User: Here is the target, a histidine phosphatase family protein from Bacillota: MTVFLIRHGRTLANEQHLYCGSTDLPLSRAGREALANRPPIDVGTARFITSGMRRCNETLALLFGDVPYEVVRDFREIDFGAFEMKSYEMLRDDPAYQAWLSRDPEISPPPGGESGAEMTRRVLAAYKAVEGRKENTVIVTHGGVIAAIMASLFPEEGKNRYRWQPKPGEGYAITGGAYSAIP

And here is the starting minibinder: MKKIESLDELRDFLVDNIDELTEKGKEKIEKILDAIDNGYYDLKKIRPFYFSEAMIDAIMDFFEKNKK

Modelled complex:
């Protein structure tokens, strides 16, 4: 059976280059139009999961219609804490931001946010709980979440885990021990 | 300028344009490229790498400030 990991479509935070994890933004108009105009993704008979964030729920609806889905909140993006909804230009002279940039983000979170390890732990636990079913599973989630899952499943590829991060609306299909890109 | 929307596209831009940098700029960008390629955060002289659109802007600002 195949697991489909799909990153939500573009939001205004993506377009304006703002950090956005826990902030519950909808898709932008351009993001909605891009999803509406893409070729269909053939998932066959599948169950559907989102992180529960608006951008994921809206992406699911645009790609697959009004289908029943389960919310798994542990598939939410990393929480950027104090940096949420701020651009590099807004943060570049902020001492807390400069300190965060100088540390290992896997263990050192943004103020009030999550470390990479904290996010990875909850994501991988949630993935393990939903994988291995007989039916296909579609998970509409976030870039950092997909990166963490793919790095865990395919460690031999030797990639920096963020090289796995797909573009908005894109993702991966995983069958057995193999994957293919969803453009 | 080509839109950079992935870490691989950022990597390709940096590789393709590294000769525009001062020697010190090249040294620093090579460390960033090494972090992108190898995924190691335990390199004492390389800033932790965290990919997002905001981080792309941070790296591009650094690149522009180190041009010849």
């Amino acid at each position: 059976m195949t697991v489909f990991l799909i990153r939500h479509g573009r939001t205004l935070a993506n377009e304006q280059h703002l950090y956005c994890g826990s902030t519950d933004l909808p898709l932008s108009r351009a993001g909605r139009e891009a999803l509406a105009n893409r070729p269909p993704i053939d998932v066959g008979t599948a169950r559907f999961i989102t992180s529960g964030m608006r951008r994921c729920n809206e992406t699911l609806a645009l790609l697959f219609g009004d289908v029943p889905y389960e919310v798994v909140r542990d598939f939410r993006e990393i929480d950027f804490g104090a940096f949420e909804m701020k651009s590099y230009e807004m943060l570049r002279d902020d001492p807390a931001y400069q300190a965060w940039l100088s540390r290992d983000p896997e263990i050192s979170p943004p103020p009030g946010g999550e470390s990479g390890a904290e996010m990875t732990r909850r994501v991988l636990a949630a993935y393990k709980a939903v994988e291995g079913r007989k039916e296909n599973t579609v998970i509409v989630t976030h870039g950092g979440v997909i990166a963490a899952i793919m790095a865990s499943l395919f460690p031999e590829e030797g990639k920096n885990r963020y090289r796995w991060q797909p573009k908005p609306g894109e993702g991966y299909a995983i069958t057995g021990g193999a994957y293919s890109a969803i453009p | 300028m080509k839109k950079i929307e992935s870490l691989d596209e950022l990597r390709d831009f940096l590789v393709d344009n590294i000769d525009e940098l001062t020697e010190k700029g090249k040294e620093k960008i090579e460390k960033i490229l090494d972090a992108i390629d190898n995924g190691y955060y335990d390199l004492k002289k390389i800033r932790p790498f965290y990919f997002s659109e905001a981080m792309i802007d941070a790296i591009m600002d650094f690149f522009e400030k180190n041009k010849k």

Where does it sit?

Expert: Its third helix lies along target His17, Tyr19 and Tyr88. The preceding loop reaches target Ile78, Trp100 and Pro105, while the first two helices approach target Asn160 to Lys167. All structures and binding effects here are computed predictions, not measurements. Substitutions are always in the binder, and their contact partners are in the target. The best design so far serves as the template for each mutant.

User: What does p.Lys3Met + p.Asp8Ile + p.Glu9Gly + p.Gly39Ser do?

Expert: Lys3 sits near the like-charged target Arg10, Asp8 and Glu9 in helix 1 form salt bridges with Arg163 and Lys167, and Gly39 grazes Asn160. The mutant is predicted to impair binding severely. No reliable pose emerges; lost charge pairing and a helix-weakening glycine are possible causes.

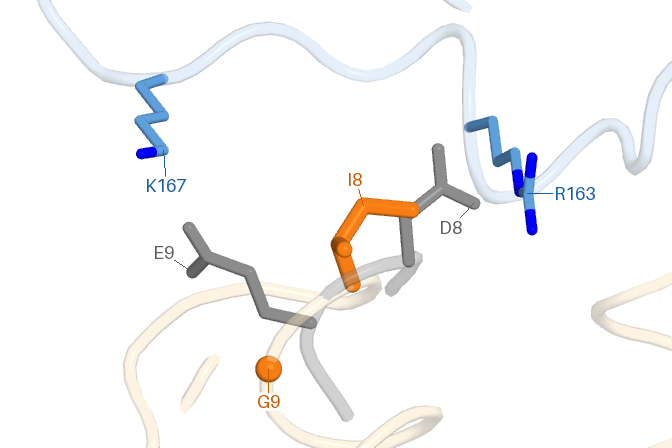
p.Asp8Ile and p.Glu9Gly by Arg163 and Lys167, with old side chains gray, new ones orange and target residues blue. These views use one predicted model apiece and draw its polar contacts as dashes; only those that persist from model to model count as bonds in the text.

User: And p.Glu5Asp + p.Ser6Asp + p.Leu7Ile + p.Ala54Val?

Expert: Glu5 pairs with target Arg10, Ser6 has no steady partner, Leu7 rests on Tyr162 and Arg163, and Ala54 in helix 3 meets Tyr19. This mutant outperforms in silico and becomes the template. The pose shifts: Asp5 hydrogen-bonds to His17, Asp6 takes over Lys167 from Glu9, Ile7 keeps Tyr162, and Val54 reaches Leu18, Tyr19 and Tyr88. Fuller hydrophobic packing may help, but no substitution is isolated.

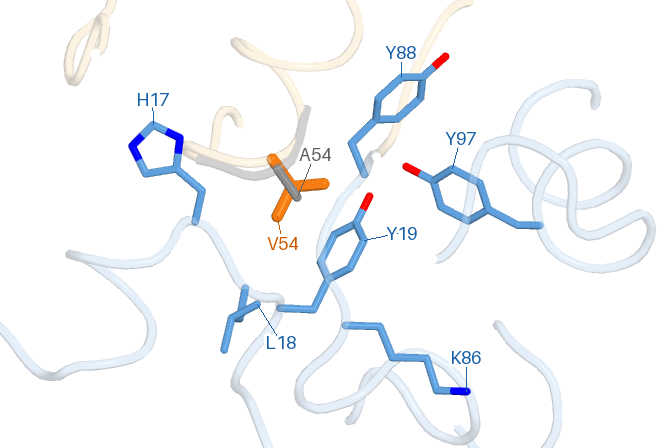
p.Ala54Val among target Leu18, Tyr19 and Tyr88.

User: What about p.Arg47Asn + p.Ser52Ala + p.Val54Ile?

Expert: Loop residue Arg47 skims target Leu101, Pro105 and Tyr162, Ser52 brushes Tyr19, and Val54 fills the Leu18, Tyr19 and Tyr88 patch. The calculation strongly disfavors the mutant. Without a trustworthy pose, crowding by isoleucine or loss of the serine hydroxyl remains a guess.

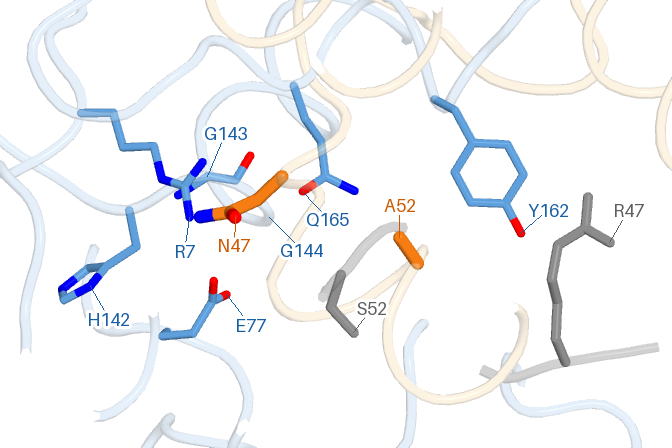
p.Arg47Asn and p.Ser52Ala laid onto the template's pose, with target Arg7, Tyr162 and Gln165.

User: How does p.Phe49Tyr fare?

Expert: Phe49, in the loop before helix 3, lies against target Ile78, Gly116, Met119 and Arg161. Predicted binding is essentially unchanged, so the template stays. Tyr49 touches Glu106, Gly116 and Arg161, apparently trading one set of contacts for a comparable one.

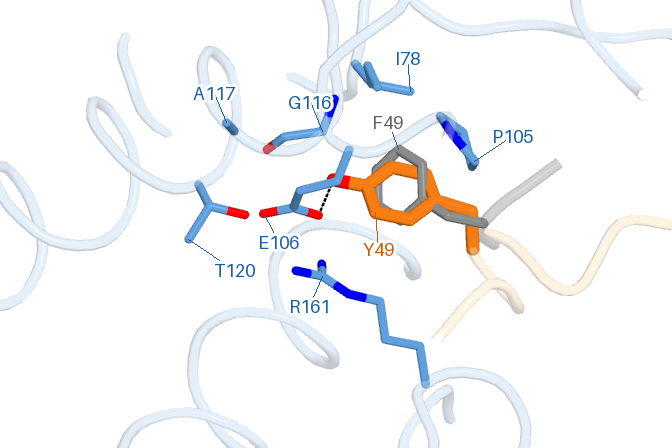
p.Phe49Tyr near target Glu106, Gly116 and Arg161.

User: And p.Phe49Tyr + p.Tyr50His + p.Phe51Ala + p.Ser52Leu?

Expert: Besides the Phe49 and Ser52 contacts, Tyr50 meets target Ile78 and Met119 and hydrogen-bonds to the Gly144 backbone, while Phe51 leans on Tyr162. The mutant underperforms badly in silico. Tyr49 takes over Gly144, His50 meets Ile78 and Phe80, Ala51 meets Trp100, and Leu52 meets Tyr162. The shifted pose breaks the contacts of binder residues 3, 5 and 6, which may explain the drop.

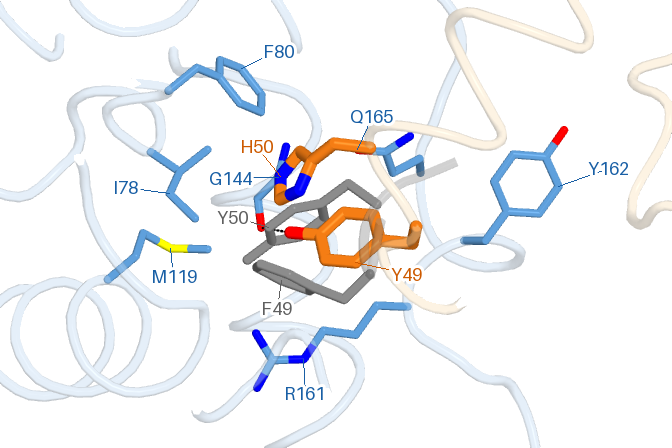
p.Tyr50His and p.Phe49Tyr with target Ile78, Phe80 and Gly144.

User: What happens with p.Asp57Glu?

Expert: Asp57 in helix 3 touches and hydrogen-bonds to target His17. The substitution is predicted to impair binding greatly. Glu57 keeps both interactions, so the contacts don't explain it; perhaps the longer side chain fits the spacing poorly.

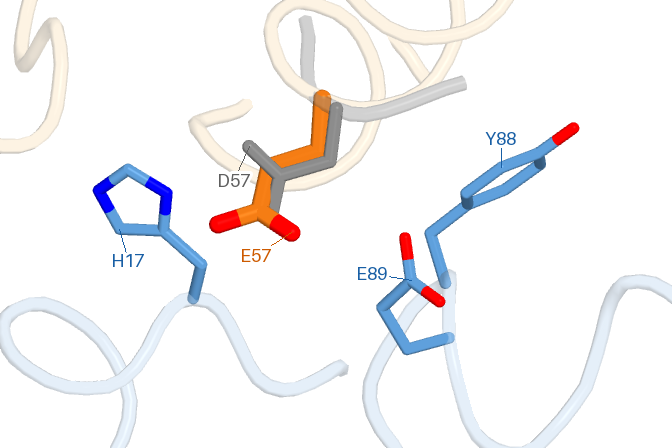
p.Asp57Glu beside target His17 and Tyr88.

User: And p.Arg47Gly?

Expert: Arg47 only skims target Leu101, Pro105 and Tyr162. The calculation is indifferent, and the template stands. Gly47 stays loosely near the same residues, suggesting that the side chain contributes little here.

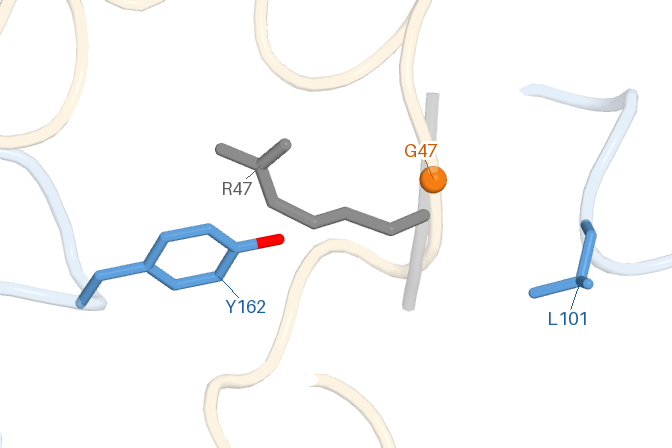
p.Arg47Gly near target Leu101 and Tyr162.

User: What does p.Phe51Ser do?

Expert: Phe51 rests on target Tyr162, and its backbone bonds to Gln165. The substitution is predicted to improve binding and enters the template. Ser51 sits against Tyr19, and the loop rearranges: Phe49 gains Tyr88 and a backbone bond to Tyr19, while Arg47 bonds to Gln98. Some helix 3 contacts are lost, but removing the bulky ring probably lets the loop settle better.

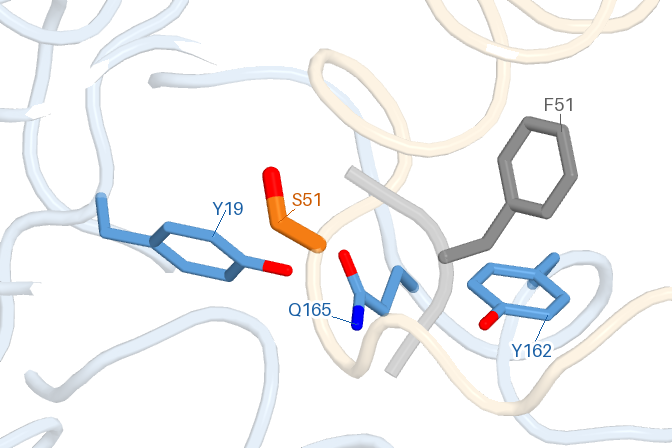
p.Phe51Ser with target Tyr19, Tyr162 and Gln165.

User: How about p.Tyr41Lys + p.Lys45Ala + p.Phe49Tyr?

Expert: Loop residues Tyr41 and Lys45 have no steady partners. Phe49 now lies on target Tyr88 and Leu101, with backbone bonds to Tyr19 and Tyr162. The calculation favors this mutant, and all three substitutions carry forward. Tyr49 keeps those contacts, Lys41 grazes Gly158 and Asn160, and Ala45 stays clear. Binder Arg47 gains bonds to Ser102 and Tyr162, so the benefit may be indirect.

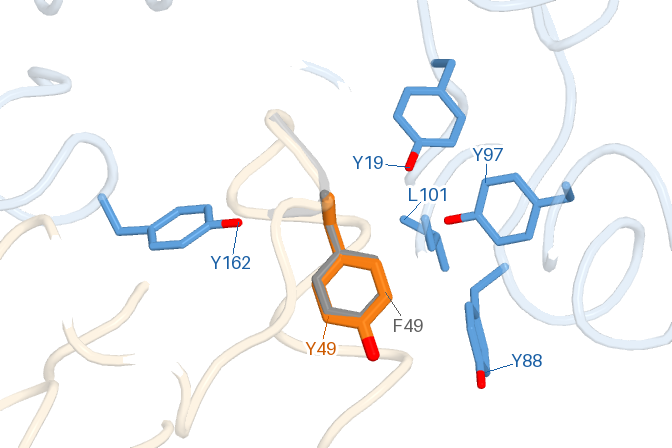
p.Phe49Tyr among target Tyr19, Tyr88, Leu101 and Tyr162.

User: And p.Arg47Lys?

Expert: Arg47 now hydrogen-bonds to target Gln98 and Ser102, rests on Leu101 and bonds through its backbone to Tyr162. The mutant performs about equally in silico and is not adopted. Lys47 keeps only the Leu101 and Tyr162 contacts, so the other bonds seem dispensable.

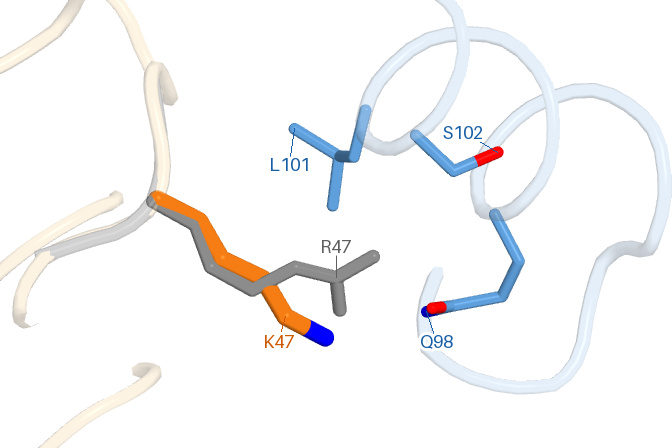
p.Arg47Lys by target Gln98, Leu101 and Ser102.

User: What about p.Asp5Phe + p.Tyr40Arg + p.Glu53Lys + p.Asp57Thr?

Expert: Asp5 and Asp57 hydrogen-bond to target His17, Tyr40 pairs backbones with Gly158, and Glu53 in helix 3 bridges to Arg7 and bonds to Asn14. Binding is predicted to be heavily impaired. Phe5 has no steady partner, Arg40 only grazes Gly158, Lys53 merely touches His17, and Thr57 meets Tyr88. Losing the polar network, with a charge reversal near Arg7, is the likely cost.

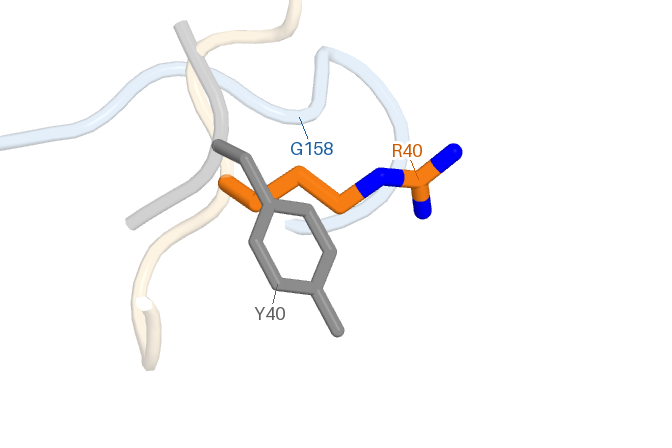
p.Tyr40Arg beside target Gly158.

User: And p.Lys41Tyr, which restores the starting residue?

Expert: Lys41 makes only glancing contact with target Gly158 and Asn160. Predicted binding hardly moves, and the template keeps lysine. Tyr41 has no steady partner, so the earlier gain more likely comes from Ala45, Tyr49 or both.

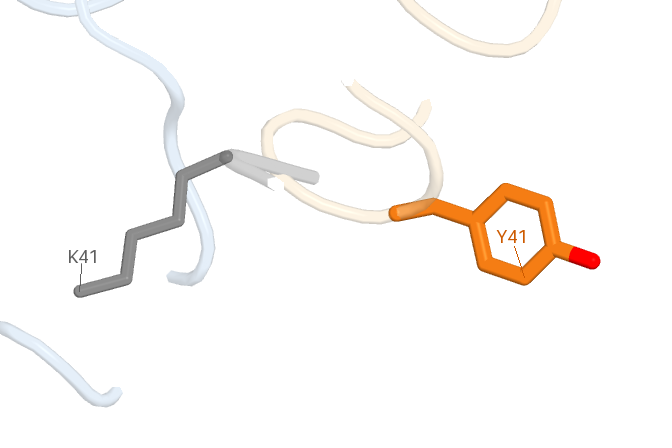
p.Lys41Tyr, with the old binder laid onto the new pose and no target residue close enough to draw.

User: How does p.Tyr40Asn + p.Ser52Asn + p.Glu53Gln + p.Val54Trp do?

Expert: Tyr40 holds the target Gly158 backbone, Ser52 bonds to Gln165, Glu53 engages Arg7 and Asn14, and Val54 sits on Tyr19 and Tyr88. The mutant underperforms in silico. Asn52 keeps Gln165, but Asn40 loses its bond, Gln53 just touches His17 and Tyr19, and Trp54 moves to Trp100 and Pro105. The shifted pose also separates binder Asp6 from Lys167. Extra bulk and lost charge could both contribute.

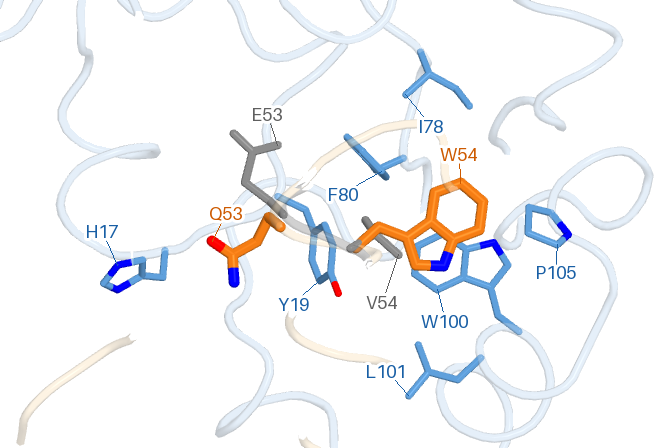
p.Val54Trp and p.Glu53Gln with target His17, Tyr19, Trp100 and Pro105, the old binder laid onto the new pose.

User: And p.Lys3Arg?

Expert: Lys3, near the binder's N-terminus, rests on target His17. The calculation finds little difference, so the template stays. Arg3 keeps His17 and adds a bond to the Gln16 backbone, which evidently buys little.

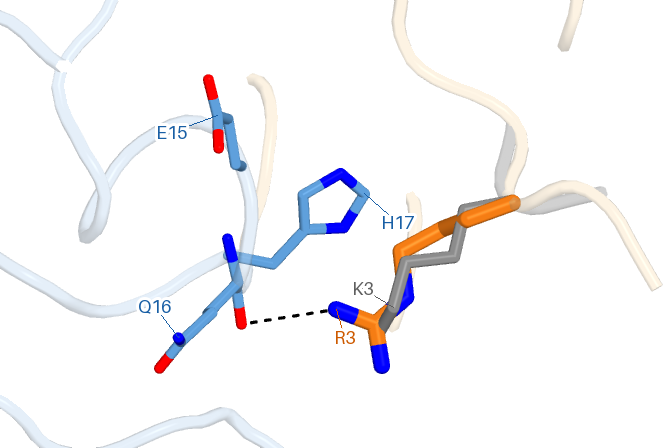
p.Lys3Arg beside target Gln16 and His17.

User: What about p.Tyr49Phe + p.Tyr50His + p.Ser52Pro?

Expert: Tyr49 lies on target Tyr88 and Leu101, and Ser52 bonds to Gln165. Tyr50 fills a pocket lined by Ile78, Phe80, Trp100, Pro105, Gly116 and Arg161, and hydrogen-bonds to Glu106. This combination is disfavored by the calculation. His50 moves toward Leu101 and Tyr162, Phe49 enters the pocket, and Pro52 touches Gln165 without bonding. Phenylalanine lacks the hydroxyl for Glu106, which may make it a poorer occupant.

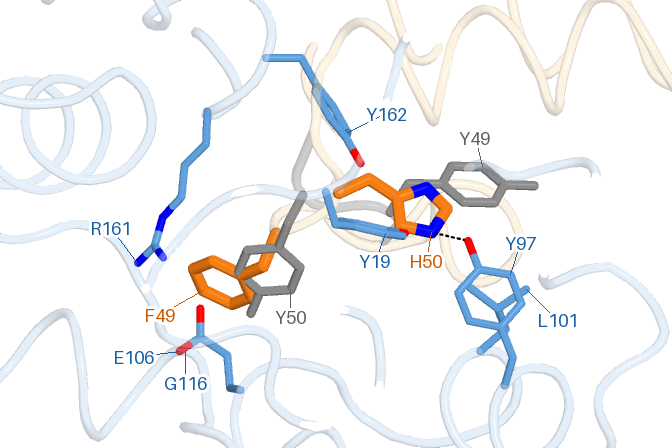
p.Tyr50His and p.Tyr49Phe with target Leu101, Glu106, Arg161 and Tyr162.

User: And p.Asp5Ser + p.Arg47Met + p.Tyr50Met + p.Asp57Glu?

Expert: Both aspartates bond to target His17, Arg47 reaches Gln98, Leu101 and Ser102, and Tyr50 occupies the pocket. A large impairment of binding is predicted. Both His17 bonds vanish, Met47 keeps Leu101, and Met50 moves to Tyr19 and Tyr162 as the pose shifts and Tyr49 enters the pocket. Glu57 is costly alone in an earlier template, so the methionines need not be responsible.

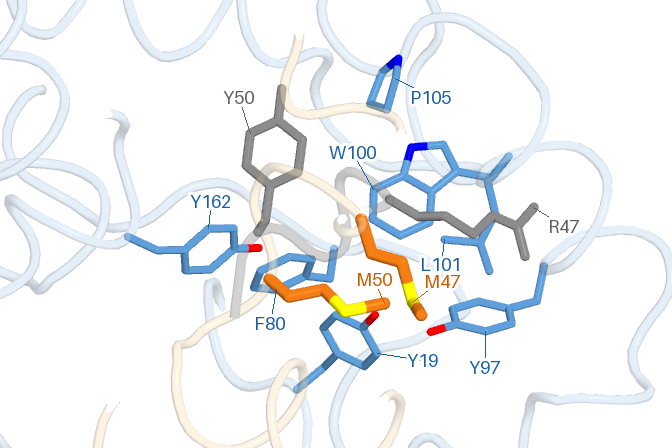
p.Tyr50Met and p.Arg47Met with target Tyr19, Leu101 and Tyr162.

User: What does p.Lys3Arg + p.Asp5Gly + p.Gly39Ala + p.Pro48Ala do?

Expert: Lys3 and Asp5 contact target His17, Gly39 pairs backbones with Lys159 and Asn160, and Pro48 rests on Pro105. The mutant underperforms sharply in silico. It has no dependable pose. Arg3 is neutral alone, so suspicion falls on losing Asp5, or on replacing the glycine and proline that may shape the loop.

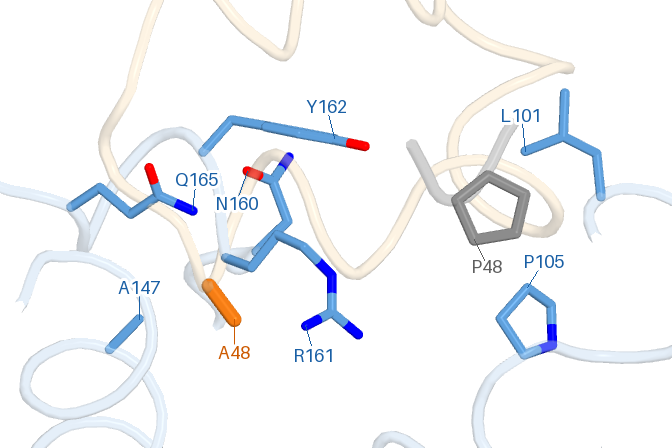
p.Pro48Ala laid onto the template's pose, near target Leu101, Pro105 and Tyr162.

User: And p.Asp6Ser + p.Tyr49Glu + p.Ala58Gly?

Expert: Asp6 forms a salt bridge with target Lys167, Tyr49 covers Tyr88 and Leu101, and Ala58 in helix 3 meets Tyr88. The calculation disfavors this mutant by a wide margin. Ser6 loses the bridge, Glu49 bonds to Tyr97 but leaves Tyr88, and Gly58 scarcely reaches Tyr88. Uncovering that ring and losing the charge pair probably both hurt.

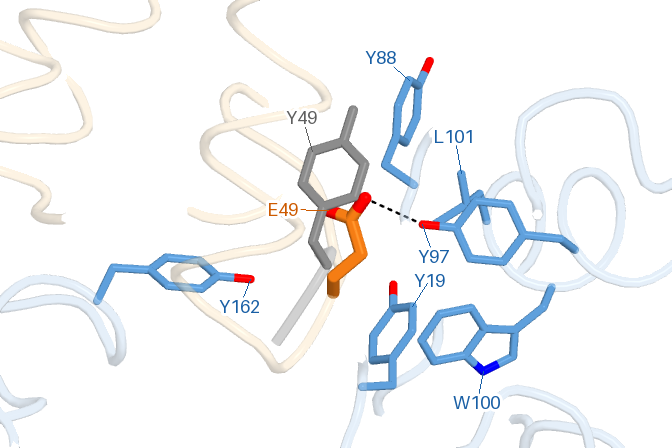
p.Tyr49Glu among target Tyr88, Tyr97 and Leu101.

User: Which design comes out best overall?

Expert: The template carrying p.Glu5Asp + p.Ser6Asp + p.Leu7Ile + p.Tyr41Lys + p.Lys45Ala + p.Phe49Tyr + p.Phe51Ser + p.Ala54Val far outperforms the start in silico, with a confidently predicted interface.

Its sequence is: MKKIDDIDELRDFLVDNIDELTEKGKEKIEKILDAIDNGYKDLKAIRPYYSSEVMIDAIMDFFEKNKK

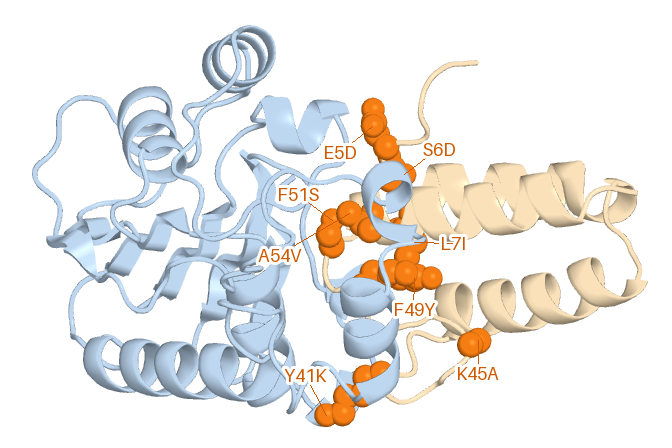
The final complex, with the target pale blue, the binder pale orange and side chains that differ from the start as orange spheres.

User: So what does this target want from a binder?

Expert: The predictions favor an aromatic loop flanked by acidic contacts. Binder Tyr50 fills the target's Ile78, Phe80 and Trp100 pocket and bonds to Glu106, an aromatic residue at 49 covers Tyr88 and Leu101, and a small serine at 51 seems to let both settle. Compact binder Val54 and Ala58 cover the target's Tyr19 and Tyr88 patch.

Among the acids, binder Asp5 and Asp57 engage target His17, Glu53 meets Arg7, Asp6 meets Lys167, and Asp8 meets Arg163. Binder Gly39 and Tyr40 add backbone pairing with target Gly158 to Asn160. Binder positions 3, 41 and 47 tolerate the single substitutions tried.

The clearest things to avoid are glutamate at 57 and phenylalanine at 51. With less certainty, since these changes come in groups, the predictions also disfavor removing the acids, replacing Tyr50 or Gly39, putting a charge at 49 and enlarging Val54.